Engineer: A phenylalanine sits among small and polar side chains on the strands of our target, a Cupin 2 conserved barrel domain-containing protein. The binder is an antibody Fv.

Target: MAADAVQVAPDAYKVLFENDRVRLLEARLQPGATTAMHHHHDNLVYNLADGQAAFTDESGATVEVSLVAGSTMWSPAVDHSTHNTGSTEVRSLIFELKRPASN

Starting binder: VH: EVQLVQSGAEVKKPGESLKISCKGSGYTFTKYYIGWVRQMPGKGLEWMGIIDPSDSKTRYSPSFQGQVTISADKSITTAYLQWSSLKASDTAMYYCARLNSKLAHAMDHWGQGTLVTVSS VL: DIVMTQTPLSSPVTLGQPASISCRSSQSLVFIYDILTLYWLQQRPGQPPRLLIYEASKRFSGVPDRFSGSGAGTDFTLKISRVEAEDVGVYYCMQSRKHPLTFGGGTKVEIK

Computed backbone of the complex, before any changes:
Amino acid sequence: MAADAVQVAPDAYKVLFENDRVRLLEARLQPGATTAMHHHHDNLVYNLADGQAAFTDESGATVEVSLVAGSTMWSPAVDHSTHNTGSTEVRSLIFELKRPASN
Amino acid sequence: EVQLVQSGAEVKKPGESLKISCKGSGYTFTKYYIGWVRQMPGKGLEWMGIIDPSDSKTRYSPSFQGQVTISADKSITTAYLQWSSLKASDTAMYYCARLNSKLAHAMDHWGQGTLVTVSS
Amino acid sequence: DIVMTQTPLSSPVTLGQPASISCRSSQSLVFIYDILTLYWLQQRPGQPPRLLIYEASKRFSGVPDRFSGSGAGTDFTLKISRVEAEDVGVYYCMQSRKHPLTFGGGTKVEIK
Repeated sequence: MAADAVQVAPDAYKVLFENDRVRLLEARLQPGATTAMHHHHDNLVYNLADGQAAFTDESGATVEVSLVAGSTMWSPAVDHSTHNTGSTEVRSLIFELKRPASN
Repeated sequence: EVQLVQSGAEVKKPGESLKISCKGSGYTFTKYYIGWVRQMPGKGLEWMGIIDPSDSKTRYSPSFQGQVTISADKSITTAYLQWSSLKASDTAMYYCARLNSKLAHAMDHWGQGTLVTVSS
Repeated sequence: DIVMTQTPLSSPVTLGQPASISCRSSQSLVFIYDILTLYWLQQRPGQPPRLLIYEASKRFSGVPDRFSGSGAGTDFTLKISRVEAEDVGVYYCMQSRKHPLTFGGGTKVEIK
């Protein structure tokens, strides 16, 4: 499991809110920028702007996604790197769901 | 129009070297991976490896690692598959294909194939 | 490696009748944002393969609507609603979830 998104890519992810159940991140990624491999919890993304991004995991699998302002996207917990393949800033809200602590 | 045009059929003897080509046109060559696929006579498809033409980084199937070399020359939009010493078991049809990340790396366009025959 | 298993190996079909081809992967093909990294290729006799379906269910440009794909996780199906003479060939599933990329063994569709 890769290191946490905020630790690995602090220039791309800003914590807007956090408690023991959830974490809300604002994601900003300038055109052409790439993050190193990092981890997100289970998450729901709300896109703030139109954009294009490629997502790559440790196996090298890559998908390029058109980001539509106002759209939402769900992902289980994931390790990935992110690359802005568009000409505008990628802007999204990422709502991460934390797992309850094990007993 | 996206096209991948491969070099012509080859007849070779065991031990000879060979380099076959795949020229891409109608798209920005460096934005897509090129993969190579072998099809032995009467058999299915086997992925051999891929190259990112922008930086020449490759990934090989374990079955083909060390058996072939994949390369590219982005200045002439061409990918290559190369053997230093051919074996009779290399007799097959070889295809190049473009991987499209917007289609989750589907091989969306294929070359016409290069038949390689290796016989003593 | 992710093993891709296709059934049947051969599917003889009467013209105008449906055909159904199954592909099963040894691991989930779900990637980020629920994208299914499963593809279907058609290889007509003497021709290179061509892409039919990507992301398990999306038809590639120029592919007739009689071809449809479905599935989730590890179990996928390609259907041809009414087989035409031009549909004769071998159909392969392929995954790109993990390297190395792997193909199913193929299913031969033929007219009986």

Analyst: That residue is F55. Binder residues carry HC or LC for heavy or light chain, unprefixed residues are the target's, and numbering is sequential along each chain. However plausible, all structures and binding effects here are computed, not measured.

Engineer: LC I32 rests against F55, V78 and H80. Does LC I32E improve, impair or maintain binding?

Analyst: It likely improves predicted binding, and becomes the baseline. Glutamate keeps those contacts and adds a hydrogen bond to H80, so a polar tip seems to suit this edge of the hydrophobic patch.

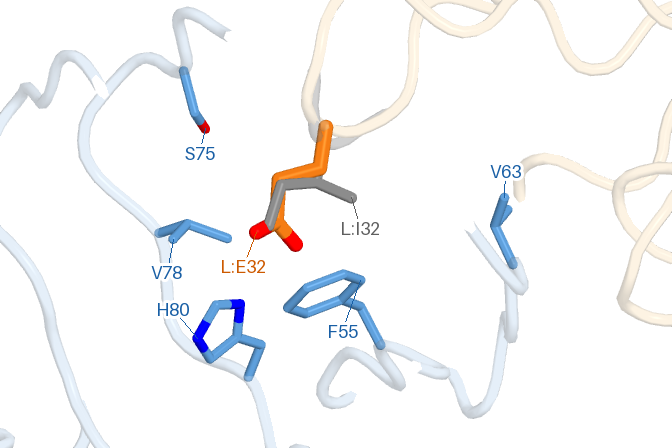
LC I32E, with the old side chain gray, the new one orange, and target F55, V78 and H80 blue. Here and below, any dashes link polar atoms that lie close in one sampled model; the text goes by what most predictions agree on, which may be fewer bonds.

Engineer: LC F31 touches F55, D57, A61 and V63. What happens to affinity with LC F31H?

Analyst: Predicted affinity falls sharply. The mutant has no reliable pose, but histidine is probably too polar to replace the phenyl ring on this largely hydrophobic surface.

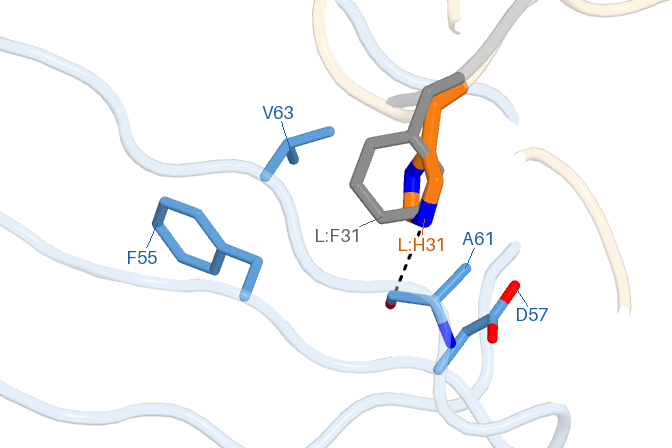
LC F31H with target F55, D57, A61 and V63.

Engineer: HC S101 hydrogen-bonds to E64 through both backbone and side chain. Would HC S101F be a step backward?

Analyst: No, the prediction is more like standing still. The backbone bond survives, and new packing on T62 may offset the lost hydroxyl bond. Serine stays.

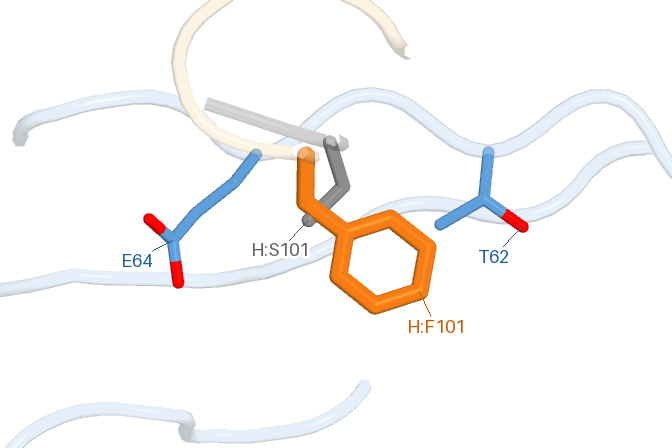
HC S101F with target T62 and E64.

Engineer: LC H99 grazes S59 and G60. Is LC H99D likely to reinforce the interaction?

Analyst: No, it is predicted to undermine it. Aspartate finds no lasting contact, HC R59 loses its bond to the S59 backbone, and HC A104 leaves V63. A negative charge may sit poorly near D57 and E58, or the ring itself may matter.

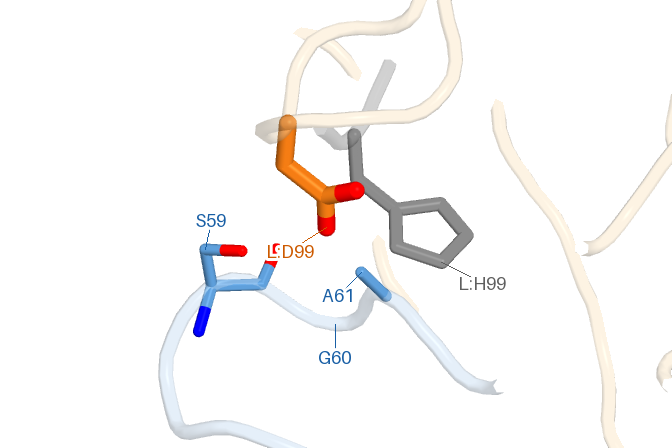
LC H99D with target S59, G60 and A61.

Engineer: HC H105 lies against T62 and hydrogen-bonds to its backbone. How would HC H105E change engagement?

Analyst: It greatly strengthens modelled engagement and joins the baseline. Glutamate keeps both interactions and also reaches A61. HC R59 settles against S59 and G60, and the LC H99 backbone bonds to S59, suggesting a closer fit along this whole turn.

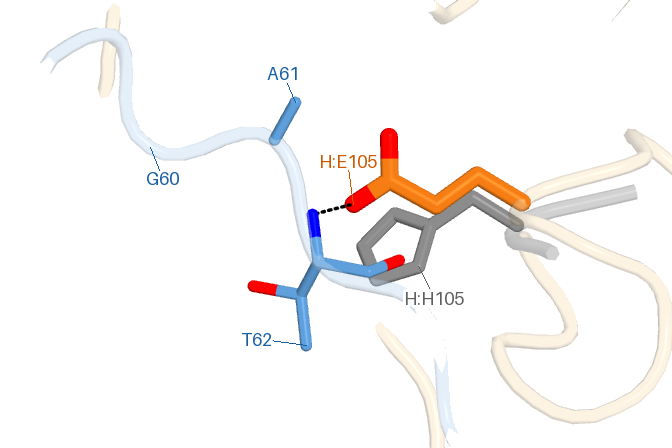
HC H105E with target G60, A61 and T62.

Engineer: HC K102 leans on E64. Does the antibody bind better with HC K102R?

Analyst: No, predicted binding is about the same, so lysine stays. Arginine adds a salt bridge to E64, but the cost of taking those charges out of water may cancel the gain.

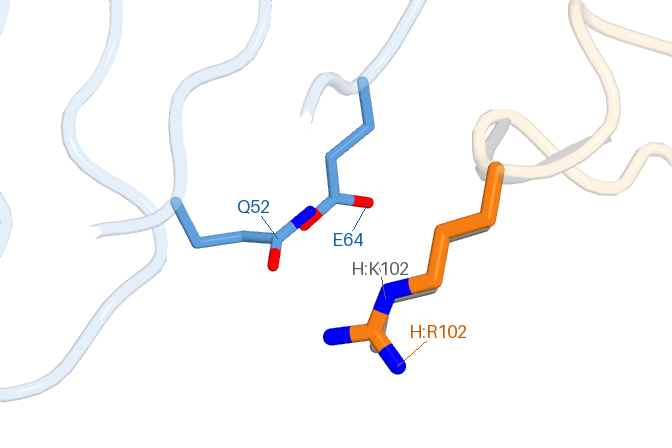
HC K102R with target Q52 and E64.

Engineer: HC Y33 only brushes T62. What is your estimate for HC Y33P?

Analyst: It is expected to improve binding, and is carried forward. Proline has no steady target contact, and a bond from LC H99 to the S59 backbone disappears. The contacts do not explain this gain.

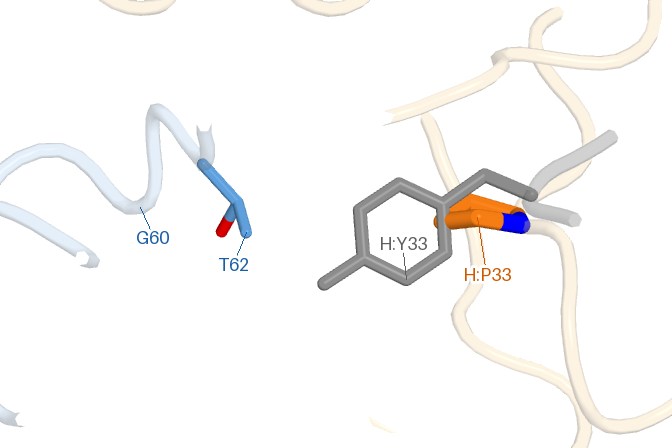
HC Y33P with target G60 and T62.

Engineer: LC E32 contacts F55 and H80, hydrogen-bonding to the latter. Describe the affinity change from LC E32T.

Analyst: Predicted affinity falls. Threonine keeps F55 and bonds to S75 but loses H80, while LC Y33 stops packing against W74. The shorter side chain apparently cannot reach H80, and its new bond does not compensate.

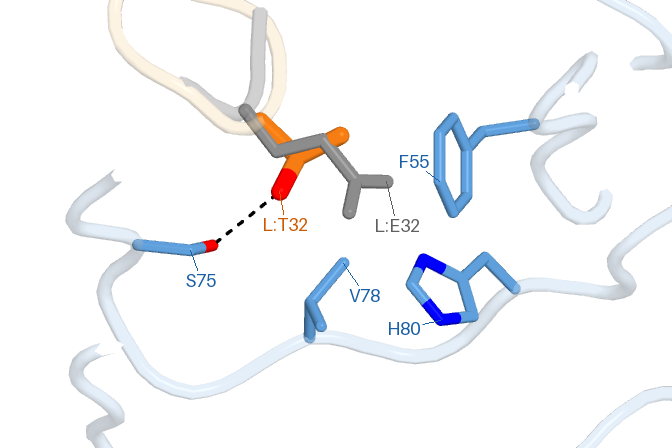
LC E32T with target F55, S75, V78 and H80.

Engineer: LC Y33 nestles among V45, F55, M73, W74 and S75, with a backbone-to-backbone bond to W74. Would LC Y33D set the binder back?

Analyst: Yes, computed binding worsens greatly. No dependable pose emerges, so the new contacts are unknown. Replacing a large ring with a short, charged group probably strips away hydrophobic packing.

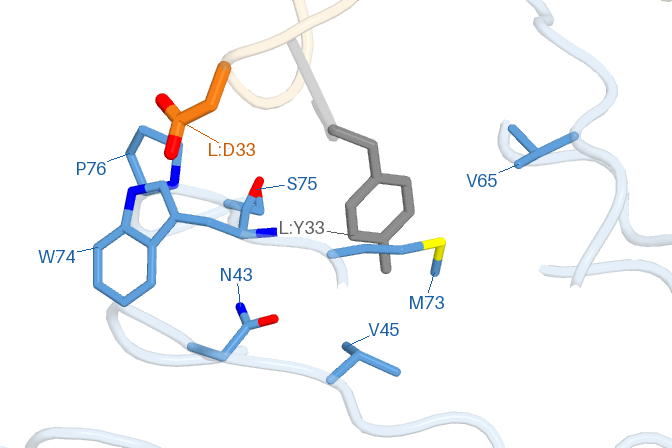
LC Y33D, laid onto the baseline pose, with target V45, M73, W74 and S75.

Engineer: Is LC Y33L, replacing that same ring, likely to reinforce the interaction?

Analyst: No, the modelled interaction is badly undermined. Leucine keeps the W74 backbone bond and touches F55, V65 and M73, but loses the packing on V45, W74 and S75. Hydrophobicity alone seems insufficient without the ring's breadth.

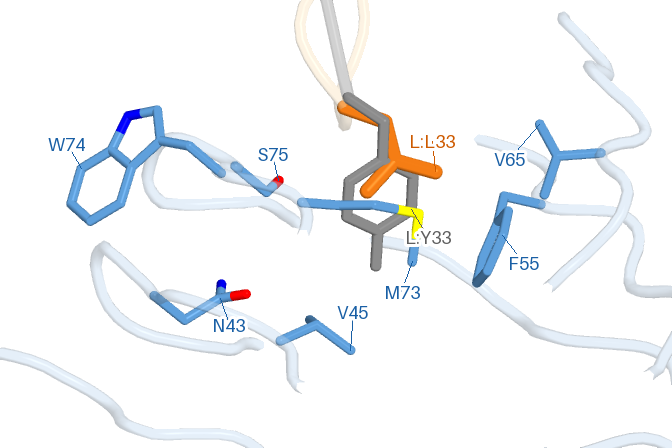
LC Y33L with target V45, F55, V65, M73, W74 and S75.

Engineer: LC H99 now lies along S59, G60 and A61, its backbone bonded to S59. How would LC H99Q change engagement?

Analyst: It weakens predicted engagement. Glutamine holds no stable contact, HC R59 loses its packing on S59 and G60, and HC E105 leaves A61, although the LC R97 backbone gains a bond to S59. Since a neutral replacement also fares worse, losing the ring explains both mutants better than charge does.

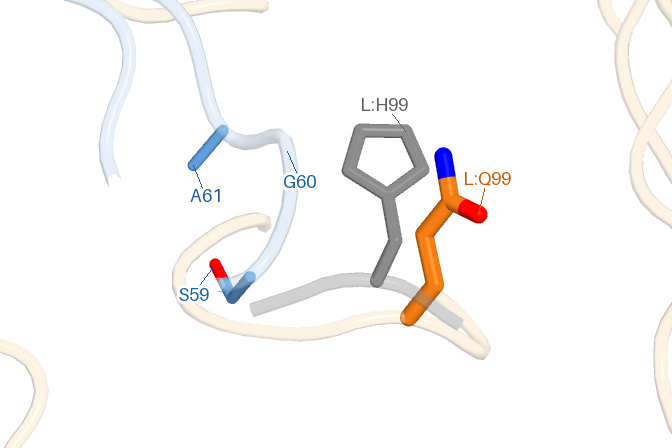
LC H99Q with target S59, G60 and A61.

Engineer: LC R97 forms a salt bridge with D57. Is binding better with LC R97W?

Analyst: No, it is predicted to be far worse. Tryptophan merely skims D57, S59 and A61, and LC H99 loses its S59 bond and G60 contact. Bulk apparently cannot replace the charge pair.

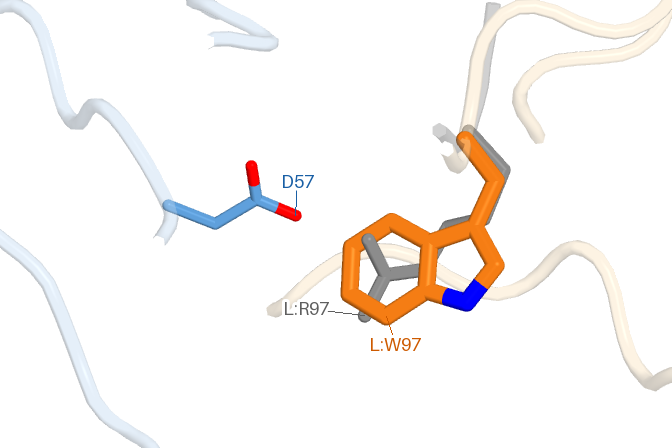
LC R97W with target D57.

Engineer: HC A104 sits against V63. Should HC A104Q improve, impair or maintain binding?

Analyst: It likely maintains computed binding, and alanine stays. Glutamine keeps V63 and bonds to the E64 backbone, but HC S101 loses its own backbone bond there, and HC E105 loses packing on A61 and T62. That looks like an even trade.

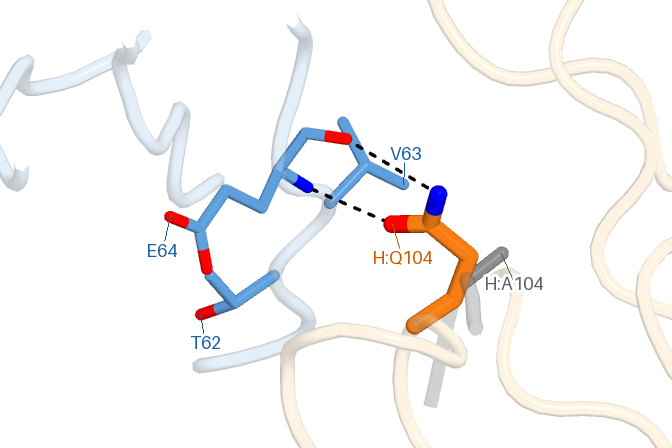
HC A104Q with target T62, V63 and E64.

Engineer: LC D34 has only a glancing contact with W74. What does LC D34N do to affinity?

Analyst: Predicted affinity holds steady, and the baseline is unchanged. Asparagine makes no persistent contact, so charge probably matters little at this peripheral position.

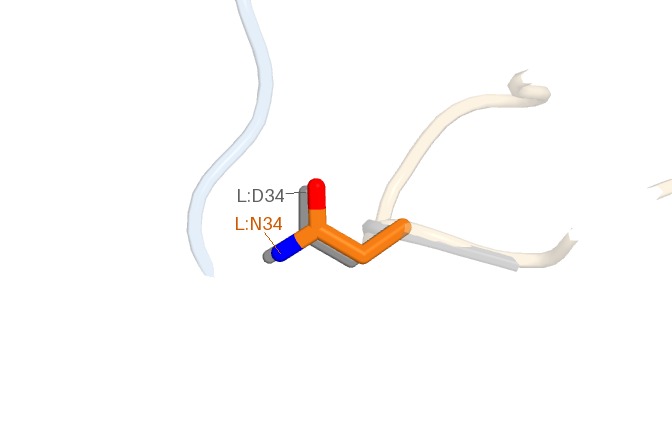
LC D34N, with no target residue near enough to draw.

Engineer: LC E32 still touches F55 and bonds to H80. Would the reversion LC E32I be a step backward?

Analyst: Yes, modelled binding worsens. Isoleucine keeps only F55, and LC F31 swaps its F55 contact for T62. This supports the H80 bond as the source of glutamate's advantage.

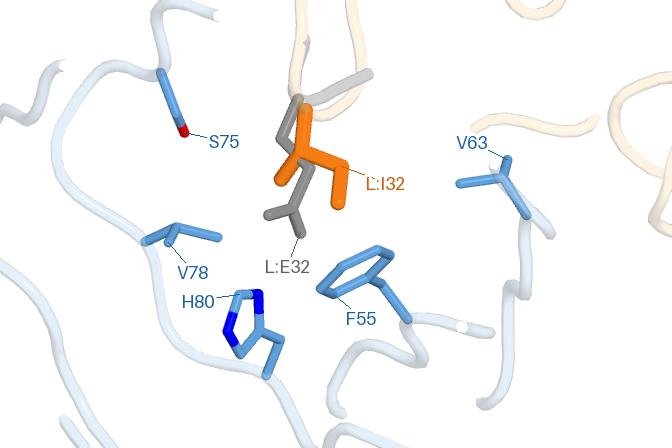
LC E32I with target F55, V78 and H80.

Engineer: HC E105 contacts A61 and T62 and bonds to the T62 backbone. Is the reversion HC E105H likely to reinforce the interaction?

Analyst: No, it is expected to undermine it severely. Histidine scarcely reaches T62, HC R59 loses its packing on S59 and G60, and LC H99 loses its backbone bond to S59. Those neighboring contacts arrive and leave with glutamate, suggesting that it helps seat them.

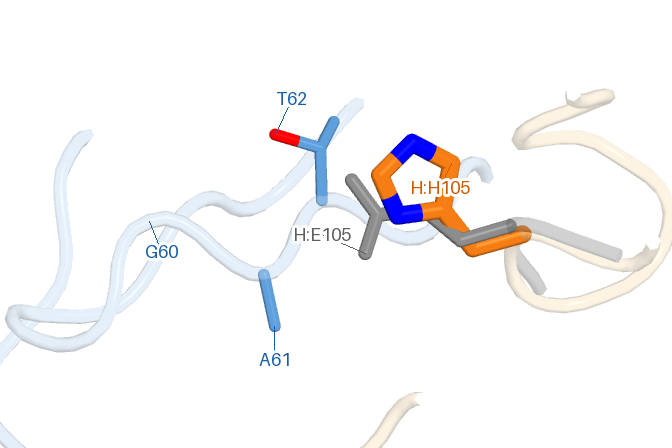
HC E105H with target G60, A61 and T62.

Engineer: Which design comes out best overall?

Analyst: The one combining HC Y33P/H105E with LC I32E. It is predicted to bind far better than the start, with a confidently modelled interface.

Final binder: VH: EVQLVQSGAEVKKPGESLKISCKGSGYTFTKYPIGWVRQMPGKGLEWMGIIDPSDSKTRYSPSFQGQVTISADKSITTAYLQWSSLKASDTAMYYCARLNSKLAEAMDHWGQGTLVTVSS VL: DIVMTQTPLSSPVTLGQPASISCRSSQSLVFEYDILTLYWLQQRPGQPPRLLIYEASKRFSGVPDRFSGSGAGTDFTLKISRVEAEDVGVYYCMQSRKHPLTFGGGTKVEIK

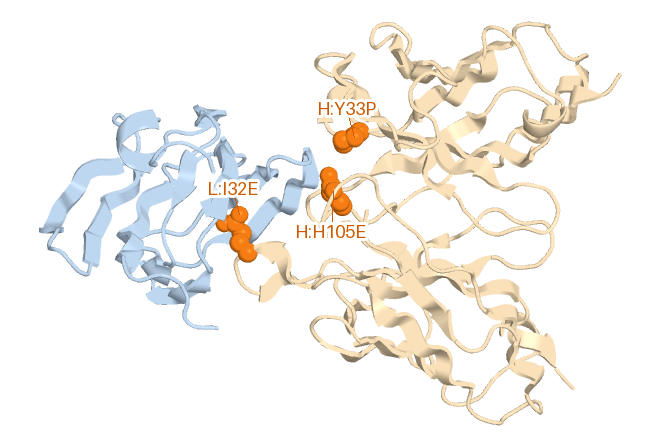
The final complex, with the target pale blue, the binder pale orange, and the side chains from HC Y33P/H105E and LC I32E as orange spheres.

Engineer: What does this target want from a binder?

Analyst: The predictions favor aromatic rings at LC F31 and LC Y33 over the hydrophobic patch around F55, with the long polar side chain of LC E32 reaching H80. Along D57 to T62, they favor the positive charge of LC R97, the ring of LC H99 and glutamate at HC 105. They also prefer proline to tyrosine at HC 33, for no evident reason.

They argue against shrinking those aromatic side chains or making them more polar, shortening LC E32, or giving up the D57 salt bridge. The edits at HC 101, 102 and 104 and LC 34 change little, so an extra bond alone is no assurance of better predicted binding.